Biochemist: The target is a DUF2218 domain-containing protein from Actinomycetes: MTTHKTTLRSHADVSTPRGERWRKQLASHLGRRCEVVHDDDTITLLLAGGACAMTYDDTALHLAATGPDEGALSQVRHVIAVHLERFAADEGLHVVWDRA

The starting nanobody, numbered sequentially along its chain, is: DVQLVESGGGSVQAGGSLRLSCAASGKSFILSAMGWFRQAPGKEREGVAAGVPKSGSTYYADSVKGRFTVSLDNAENTVYLQMNSLKPEDTALYYCAAALLVGRDVLLPEDYDYWGQGTQVTVSS

Predicted complex (target, then binder):
């Protein structure tokens, strides 16, 4: 049986001086429901058939979502954005995804 | 966002039956689980029954196994709870809930992302 594998990607850069805090909270909260992978300065959540890699710097939290199809990618993006926006409601964070 | 609208609550004598339904609407229909939770006065909210649309698997609290049946209509994004052989102990506010991501315990309220307003079920002796 032969399958064609495609990885769809989408990115969001969330302006915040608290990237480390939000990444930690996302990993802690969602890590009860999905696998969490630590690799150097990146934490990756494996969820909904796809993944979201998270890094940060002094000004932003960087989100890189991936999935094997549009449904999986859309689900990854939605889960991450809903939770981040709820956690960071006092900062009024808004996740805007683009597509690489 | 997802909106959940419950219906079917009411009053019934012990031994009776009720059927709850809950329709999910909104821009996202990708739900990993839909289920029913209940809260009696002075008690913590507890899981009752839930279903996983993708696999068709269902899960029940021990206190309701054999009496309650959860079912899913994936085409309508609707979850039902058939409650048979009702007892006064089943009296509670029943909530529909939906989760974007399921964990090991599908009946864990903390993992549910959307909640209805609740529908009252009252079982009298």
């Amino acid at each position: 049986m032969t399958t064609h594998k495609t990885t769809l990607r989408s990115h969001a850069d969330v302006s915040t001086p608290r990237g480390e805090r939000w990444r930690k909270q996302l990993a802690s909260h969602l890590g009860r429901r999905c696998e969490v992978v630590h690799d150097d300065d990146t934490i990756t959540l494996l969820l909904a058939g796809g993944a979201c890699a998270m890094t940060y710097d002094d000004t932003a939290l960087h989100l890189a979502a991936t999935g094997p199809d549009e449904g999986a990618l859309s689900q990854v993006r939605h889960v991450i954005a809903v939770h981040l926006e709820r956690f960071a409601a006092d900062e009024g964070l808004h996740v805007v995804w683009d597509r690489a | 966002d997802v909106q959940l609208v419950e219906s079917g609550g009411g009053s019934v004598q012990a031994g009776g039956s009720l059927r709850l339904s809950c329709a999910a609407s909104g821009k996202s229909f990708i739900l990993s689980a839909m289920g029913w939770f209940r809260q009696a006065p002075g008690k913590e909210r507890e899981g009752v029954a839930a279903g996983v649309p993708k696999s068709g698997s269902t899960y029940y609290a021990d206190s309701v196994k054999g009496r309650f049946t959860v079912s899913l209509d994936n085409a309508e994004n609707t979850v039902y709870l058939q409650m048979n052989s009702l007892k006064p102990e089943d009296t509670a506010l029943y909530y529909c809930a939906a989760a974007l991501l399921v964990g090991r315990d599908v009946l864990l309220p903390e993992d549910y992302d959307y909640w209805g307003q609740g529908t009252q079920v009252t079982v009298s002796s």

Structural biologist: All structures and binding outcomes here are computed predictions, and none has been measured.

Biochemist: What does serine in place of the binder's Asp111, in CDR3, do?

Structural biologist: Predicted binding is weaker. Aspartate forms salt bridges with the target's Arg32 and Arg33. Serine keeps the packing and backbone hydrogen bond with Arg33 but loses the bridges, so the charge probably matters.

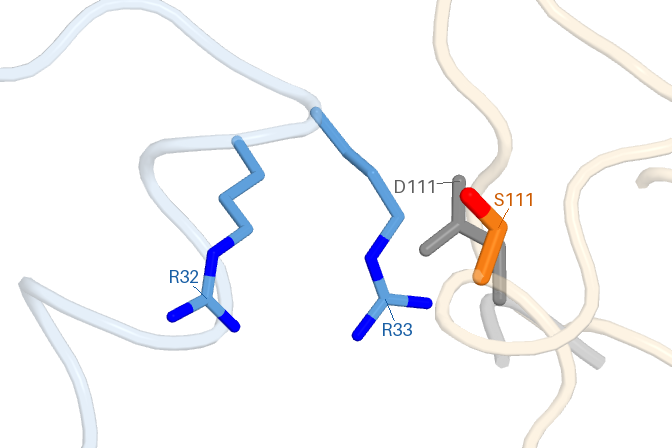
Serine in place of Asp111 near Arg32 and Arg33, with the old side chain gray, the new orange and target residues blue. Only one of the repeated predictions is pictured each time, with dashes for its possible hydrogen bonds; the text counts only contacts that most of the models share.

Biochemist: And aspartate in place of Gly103, also in CDR3?

Structural biologist: It is predicted to impair binding. Glycine only grazes those arginines. Aspartate packs against Arg33 without forming a salt bridge, while the binder's Asp113 gains one with the target's Arg86. These contacts don't explain the decline.

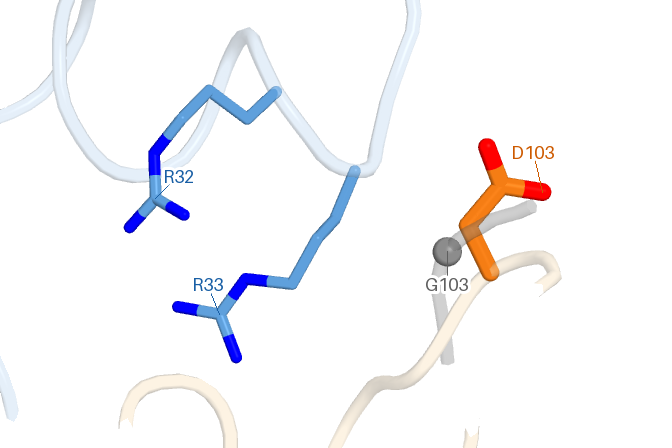
Aspartate in place of Gly103, near the target's Arg32 and Arg33.

Biochemist: What about tryptophan in place of CDR3's Leu100?

Structural biologist: That is a far poorer predicted binder. Leucine nestles against the target's helical His78, Val79 and Val82, with a backbone hydrogen bond to Gln75. Tryptophan yields no reliable model of the complex, perhaps because it is too bulky.

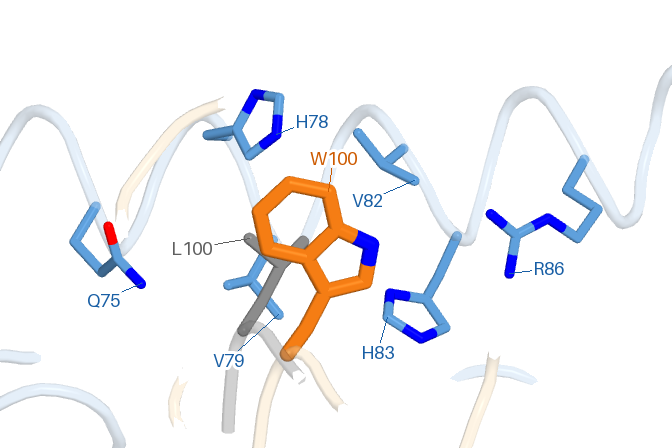
Tryptophan in place of Leu100, with the target's His78, Val79 and Val82.

Biochemist: Valine in place of Leu100, with phenylalanine in place of Leu108 in the same loop?

Structural biologist: Predicted binding weakens. The shorter valine misses the target's Val82, and phenylalanine loses Leu108's faint touch on Arg32. The binder's Leu101 also leaves the target's Leu47, and Asp113 switches its salt bridge from Arg33 to Arg86. Either mutation could be responsible.

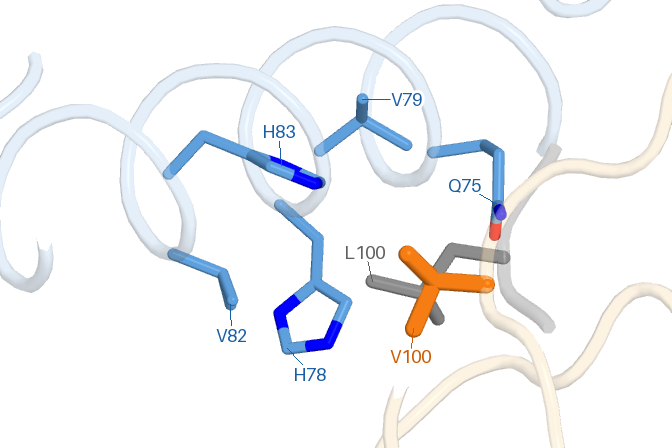
Valine in place of Leu100, with the target's His78, Val79 and Val82.

Biochemist: How does phenylalanine in place of CDR3's Leu101 fare?

Structural biologist: It is predicted to be tolerated, with about the same binding. Leucine lies against the target's Arg33 and Leu47, and the ring adds Leu30, Ala48 and Val79. However, the binder's Asp111 loses its bridge to Arg32, possibly offsetting that gain. The starting design remains the current lead.

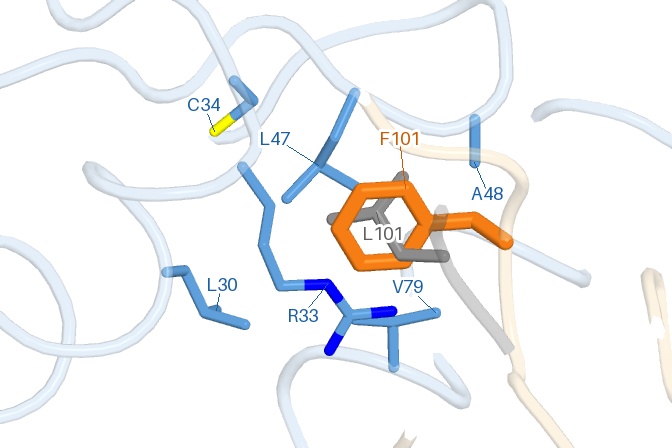
Phenylalanine in place of Leu101, among the target's Leu30, Arg33, Leu47, Ala48 and Val79.

Biochemist: Next come tyrosine in place of Ile30 in CDR1 and isoleucine in place of Val52 in CDR2.

Structural biologist: Predicted binding is much stronger, and both enter the current lead. Ile30 contacts only the target's Gln75. Tyrosine keeps that packing and backbone hydrogen bond, spreads onto Ser74 and His78, and hydrogen-bonds to Ser74. Position 52 has no persistent contact either way, so tyrosine is the likelier cause, though this step doesn't isolate it.

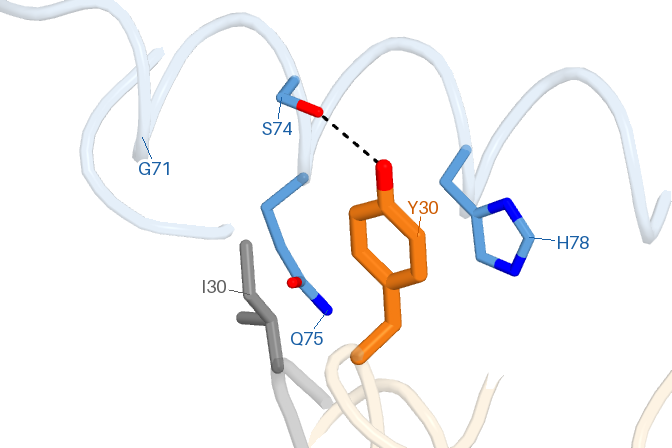
Tyrosine in place of Ile30, beside the target's Ser74, Gln75 and His78.

Biochemist: And tyrosine in place of Leu100?

Structural biologist: It is predicted to be very damaging. Tyrosine adds a hydrogen bond to the target's His78 but gives up Val79, and the binder's Asp111 loses its bridge to Arg32. A polar bond seems a poor trade for leucine's hydrophobic fit.

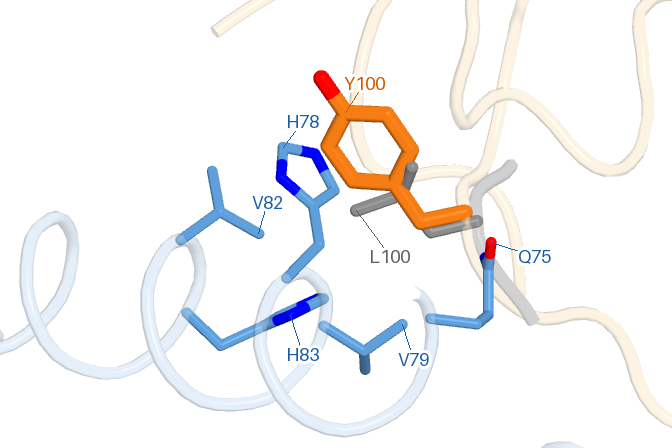
Tyrosine in place of Leu100, with the target's His78, Val79 and Val82.

Biochemist: What of tryptophan in place of Leu101, plus glutamate in place of Asp111?

Structural biologist: Predicted binding is far weaker, with no dependable pose. Both original residues rest on the target's Arg33, so enlarging them together may crowd it.

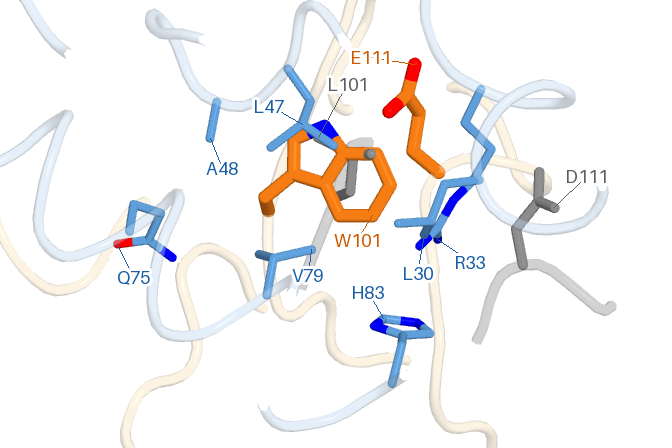
Tryptophan in place of Leu101 and glutamate in place of Asp111, with the target's Leu30, Arg33 and Leu47.

Biochemist: And glutamate in place of Asp111 alone?

Structural biologist: This is a poorer predicted binder. Glutamate still lies against the target's Arg33, but despite its charge it bridges to neither Arg32 nor Arg33. Aspartate's shorter reach apparently matters too. The decline is smaller than in the previous step, suggesting that tryptophan adds harm there.

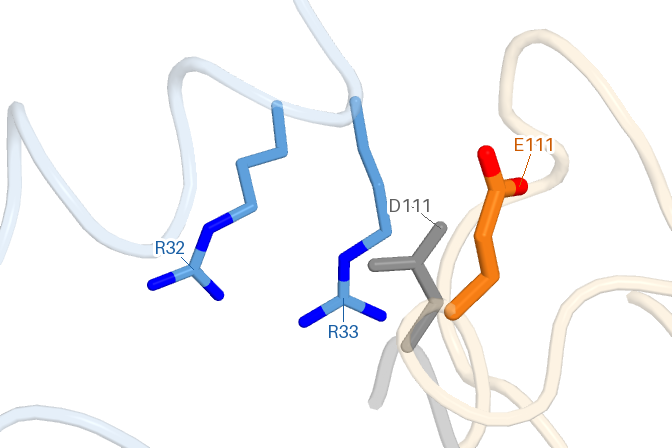
Glutamate in place of Asp111, near the target's Arg32 and Arg33.

Biochemist: What happens with alanine in place of Leu108?

Structural biologist: It is predicted to improve binding and joins the current lead. Leucine merely brushes the target's Arg32, and alanine makes no lasting contact. The binder's Leu101 now reaches Val79, while Asp111 bridges to Arg32 but no longer Arg33. The benefit may come indirectly, from CDR3 settling differently.

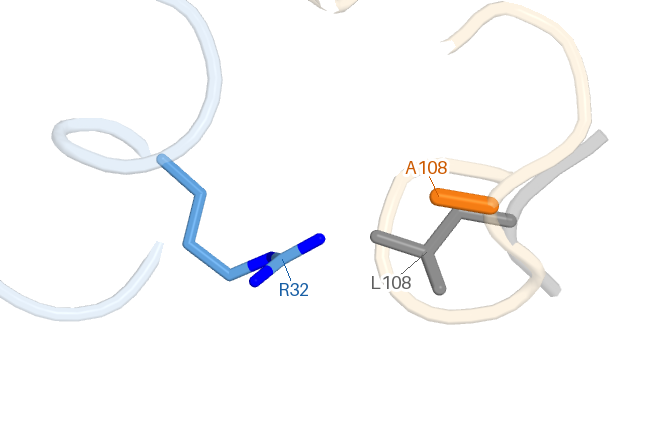
Alanine in place of Leu108, near the target's Arg32.

Biochemist: Glutamine in place of Asp111, with aspartate in place of CDR3's Tyr114?

Structural biologist: The pair is predicted to impair binding severely. Neutral glutamine loses the bridge to the target's Arg32. Aspartate gains one to Arg86, which tyrosine only skims, and the binder's Leu101 slips off Val79. This fits the earlier results at 111, though both mutations may contribute.

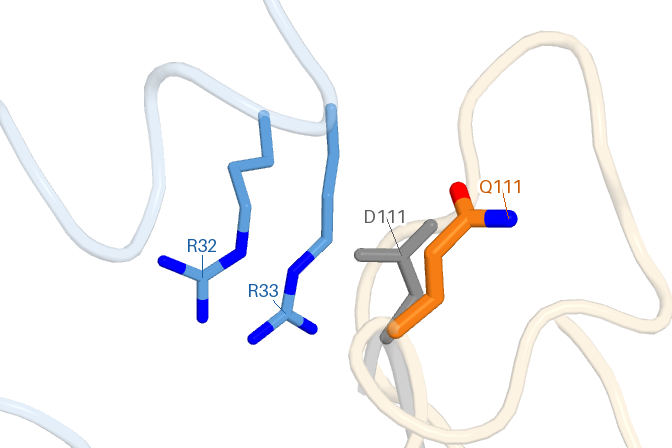
Glutamine in place of Asp111, near the target's Arg32 and Arg33.

Biochemist: Now lysine in place of the binder's Ser32 in CDR1, and serine in place of Lys54 in CDR2?

Structural biologist: They are predicted to be advantageous, and the current lead takes both. The longer lysine packs against the target's Gln75, which Ser32 hardly reaches. Position 54 makes no stable contact before or after. The new packing may help, but the credit can't be divided.

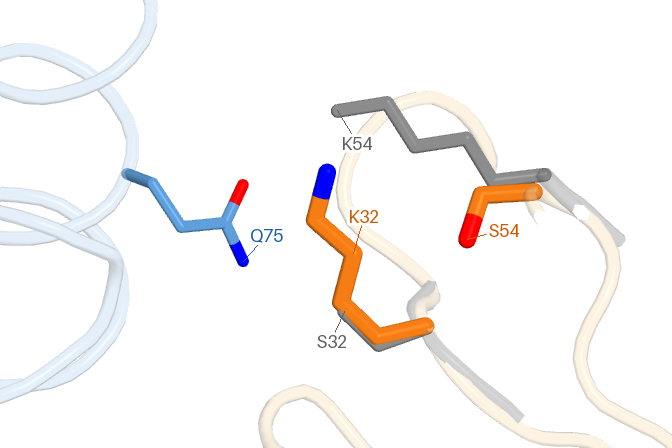
Lysine in place of Ser32 and serine in place of Lys54, with the target's Gln75.

Biochemist: Serine in place of Leu100, and alanine in place of nearby Val102?

Structural biologist: Predicted binding is much weaker. Serine retains the backbone bond to the target's Gln75 but loses the packing on His78, Val79 and Val82. Position 102 stays at the fringe of Arg33, so the lost hydrophobic contact is the likelier cause.

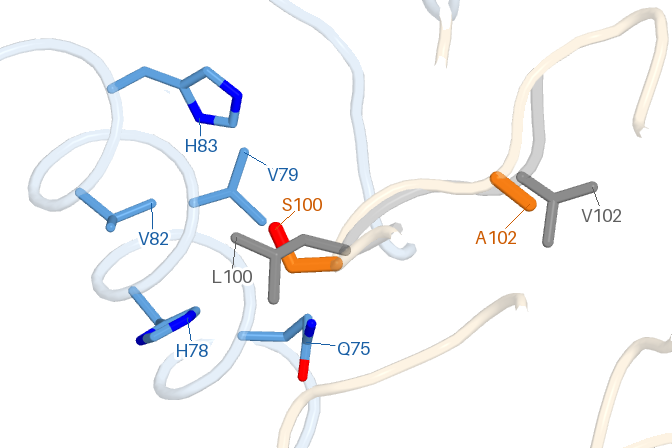
Serine in place of Leu100 and alanine in place of Val102, with the target's His78, Val79 and Val82.

Biochemist: What about serine in place of Lys32, with asparagine in place of CDR3's Asp113?

Structural biologist: That makes a far poorer predicted binder, with no trustworthy pose. In the current lead, Asp113 forms a salt bridge with the target's Arg33 and hydrogen bonds with His83 and Arg86. Earlier designs dock with serine at 32, which suggests the missing charge is the greater problem.

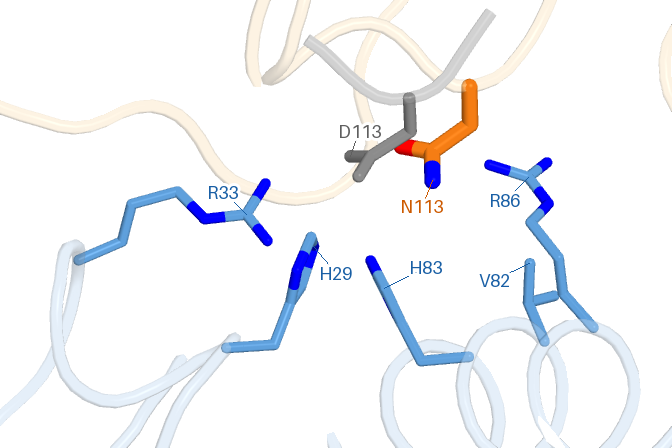
Asparagine in place of Asp113, with the target's Arg33, His83 and Arg86.

Biochemist: Tryptophan in place of Tyr30, plus serine in place of Gly103?

Structural biologist: These are predicted to be highly damaging. Tryptophan covers the same target residues but loses the hydrogen bond to Ser74, and the binder's Lys27 comes off His78. Serine, like glycine, scarcely meets Arg33. Either mutation could contribute.

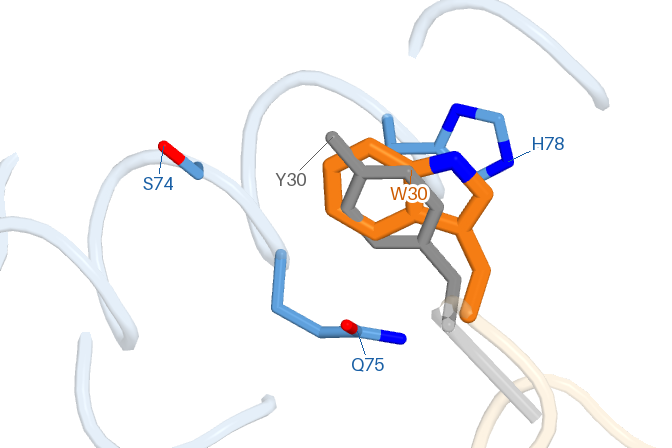
Tryptophan in place of Tyr30, beside the target's Ser74, Gln75 and His78.

Biochemist: And asparagine in place of Gly103?

Structural biologist: Predicted binding is weaker. Asparagine leans on the target's Arg33, while the binder's Glu110 stops packing against Arg32. Since aspartate also fares worse here, the loop may need glycine's small size or backbone freedom.

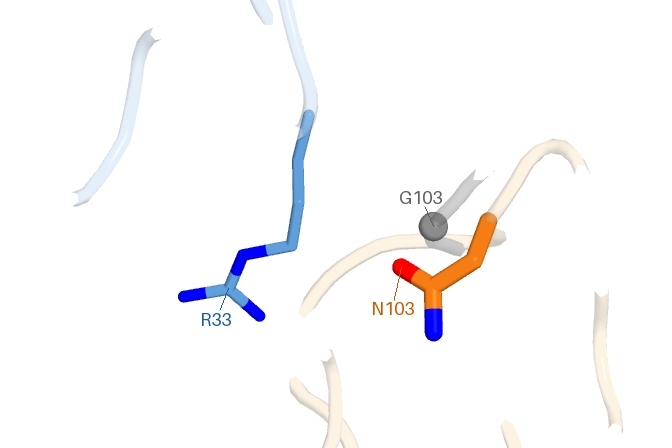
Asparagine in place of Gly103, near the target's Arg33.

Biochemist: Phenylalanine in place of Tyr30, with lysine in place of Val102?

Structural biologist: The result is a poorer predicted binder. Phenylalanine preserves the packing but lacks the hydroxyl to bond with the target's Ser74. Lysine has little more than valine's glancing contact with Arg33, though it brings a like charge nearby. The hydroxyl looks useful, but neither mutation is isolated.

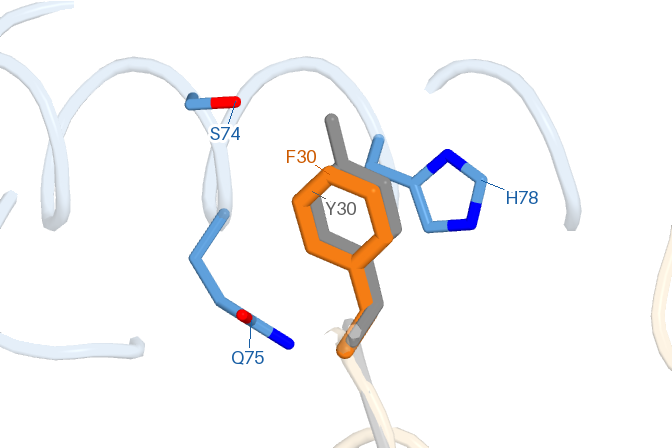
Phenylalanine in place of Tyr30, beside the target's Ser74, Gln75 and His78.

Biochemist: Asparagine in place of Leu100, and methionine in place of CDR3's Arg104?

Structural biologist: Together they are predicted to impair binding greatly, and no convincing pose emerges. In the current lead, Arg104 only grazes the target's Arg32, whereas Leu100 is well packed against the helix.

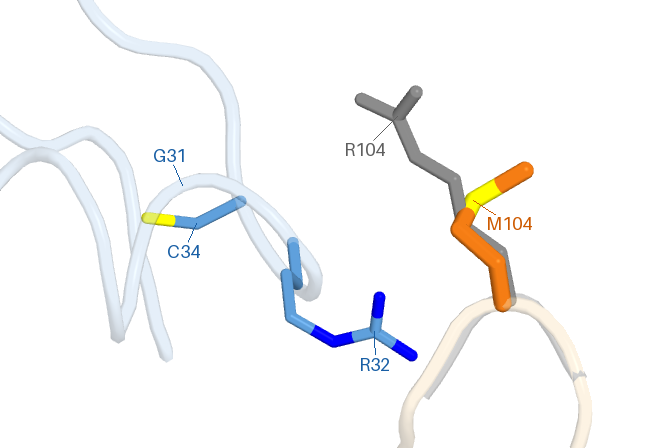
Methionine in place of Arg104, laid onto the earlier design's pose near the target's Arg32.

Biochemist: And asparagine in place of Leu100 alone?

Structural biologist: Predicted binding is again far weaker, without a reliable pose. This mutation therefore suffices for the loss, leaving methionine's effect unknown. Asparagine is near leucine's size, so its polar amide probably suits the target's Val79 and Val82 badly.

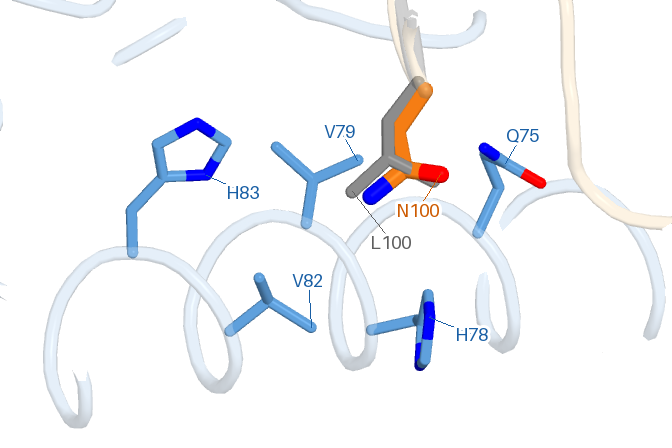
Asparagine in place of Leu100, laid onto the earlier design's pose near the target's His78, Val79 and Val82.

Biochemist: Which design comes out best overall?

Structural biologist: The one carrying Tyr30, Lys32, Ile52, Ser54 and Ala108. It has a confidently modelled interface and far stronger predicted binding than the start: DVQLVESGGGSVQAGGSLRLSCAASGKSFYLKAMGWFRQAPGKEREGVAAGIPSSGSTYYADSVKGRFTVSLDNAENTVYLQMNSLKPEDTALYYCAAALLVGRDVLAPEDYDYWGQGTQVTVSS

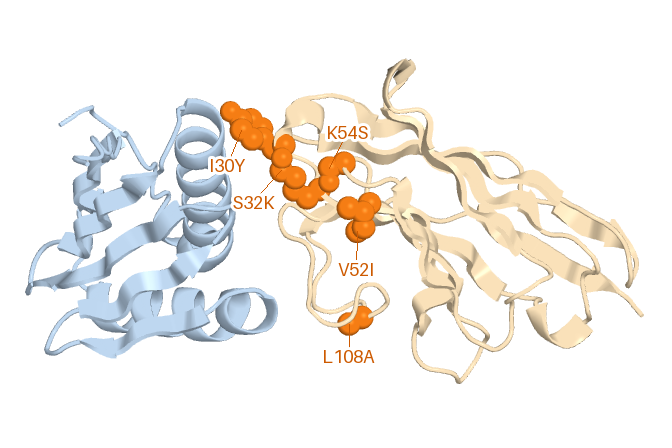
The final complex, with the target pale blue, the binder pale orange and side chains that differ from the start as orange spheres.

Biochemist: So what does this target want from a binder?

Structural biologist: The predictions favor a well-fitted hydrophobic center with acidic residues alongside. In CDR3, that means leucine at 100 against the target's His78, Val79 and Val82, and leucine or phenylalanine at 101 against Arg33 and Leu47. Aspartates at 111 and 113 pair with the target's Arg32 and Arg33, supported by the binder's Glu110. Glycine at 103 and alanine at 108 appear to suit the loop.

In CDR1, they favor tyrosine at 30, lying along the target's Ser74, Gln75 and His78, and lysine at 32 against Gln75, although each arrives with a CDR2 mutation.

They argue against aromatic, polar or shorter residues at 100, lengthening or neutralizing Asp111, and adding a side chain at 103. Less certainly, they also discourage tryptophan at 101, removing Asp113's charge and losing Tyr30's hydroxyl.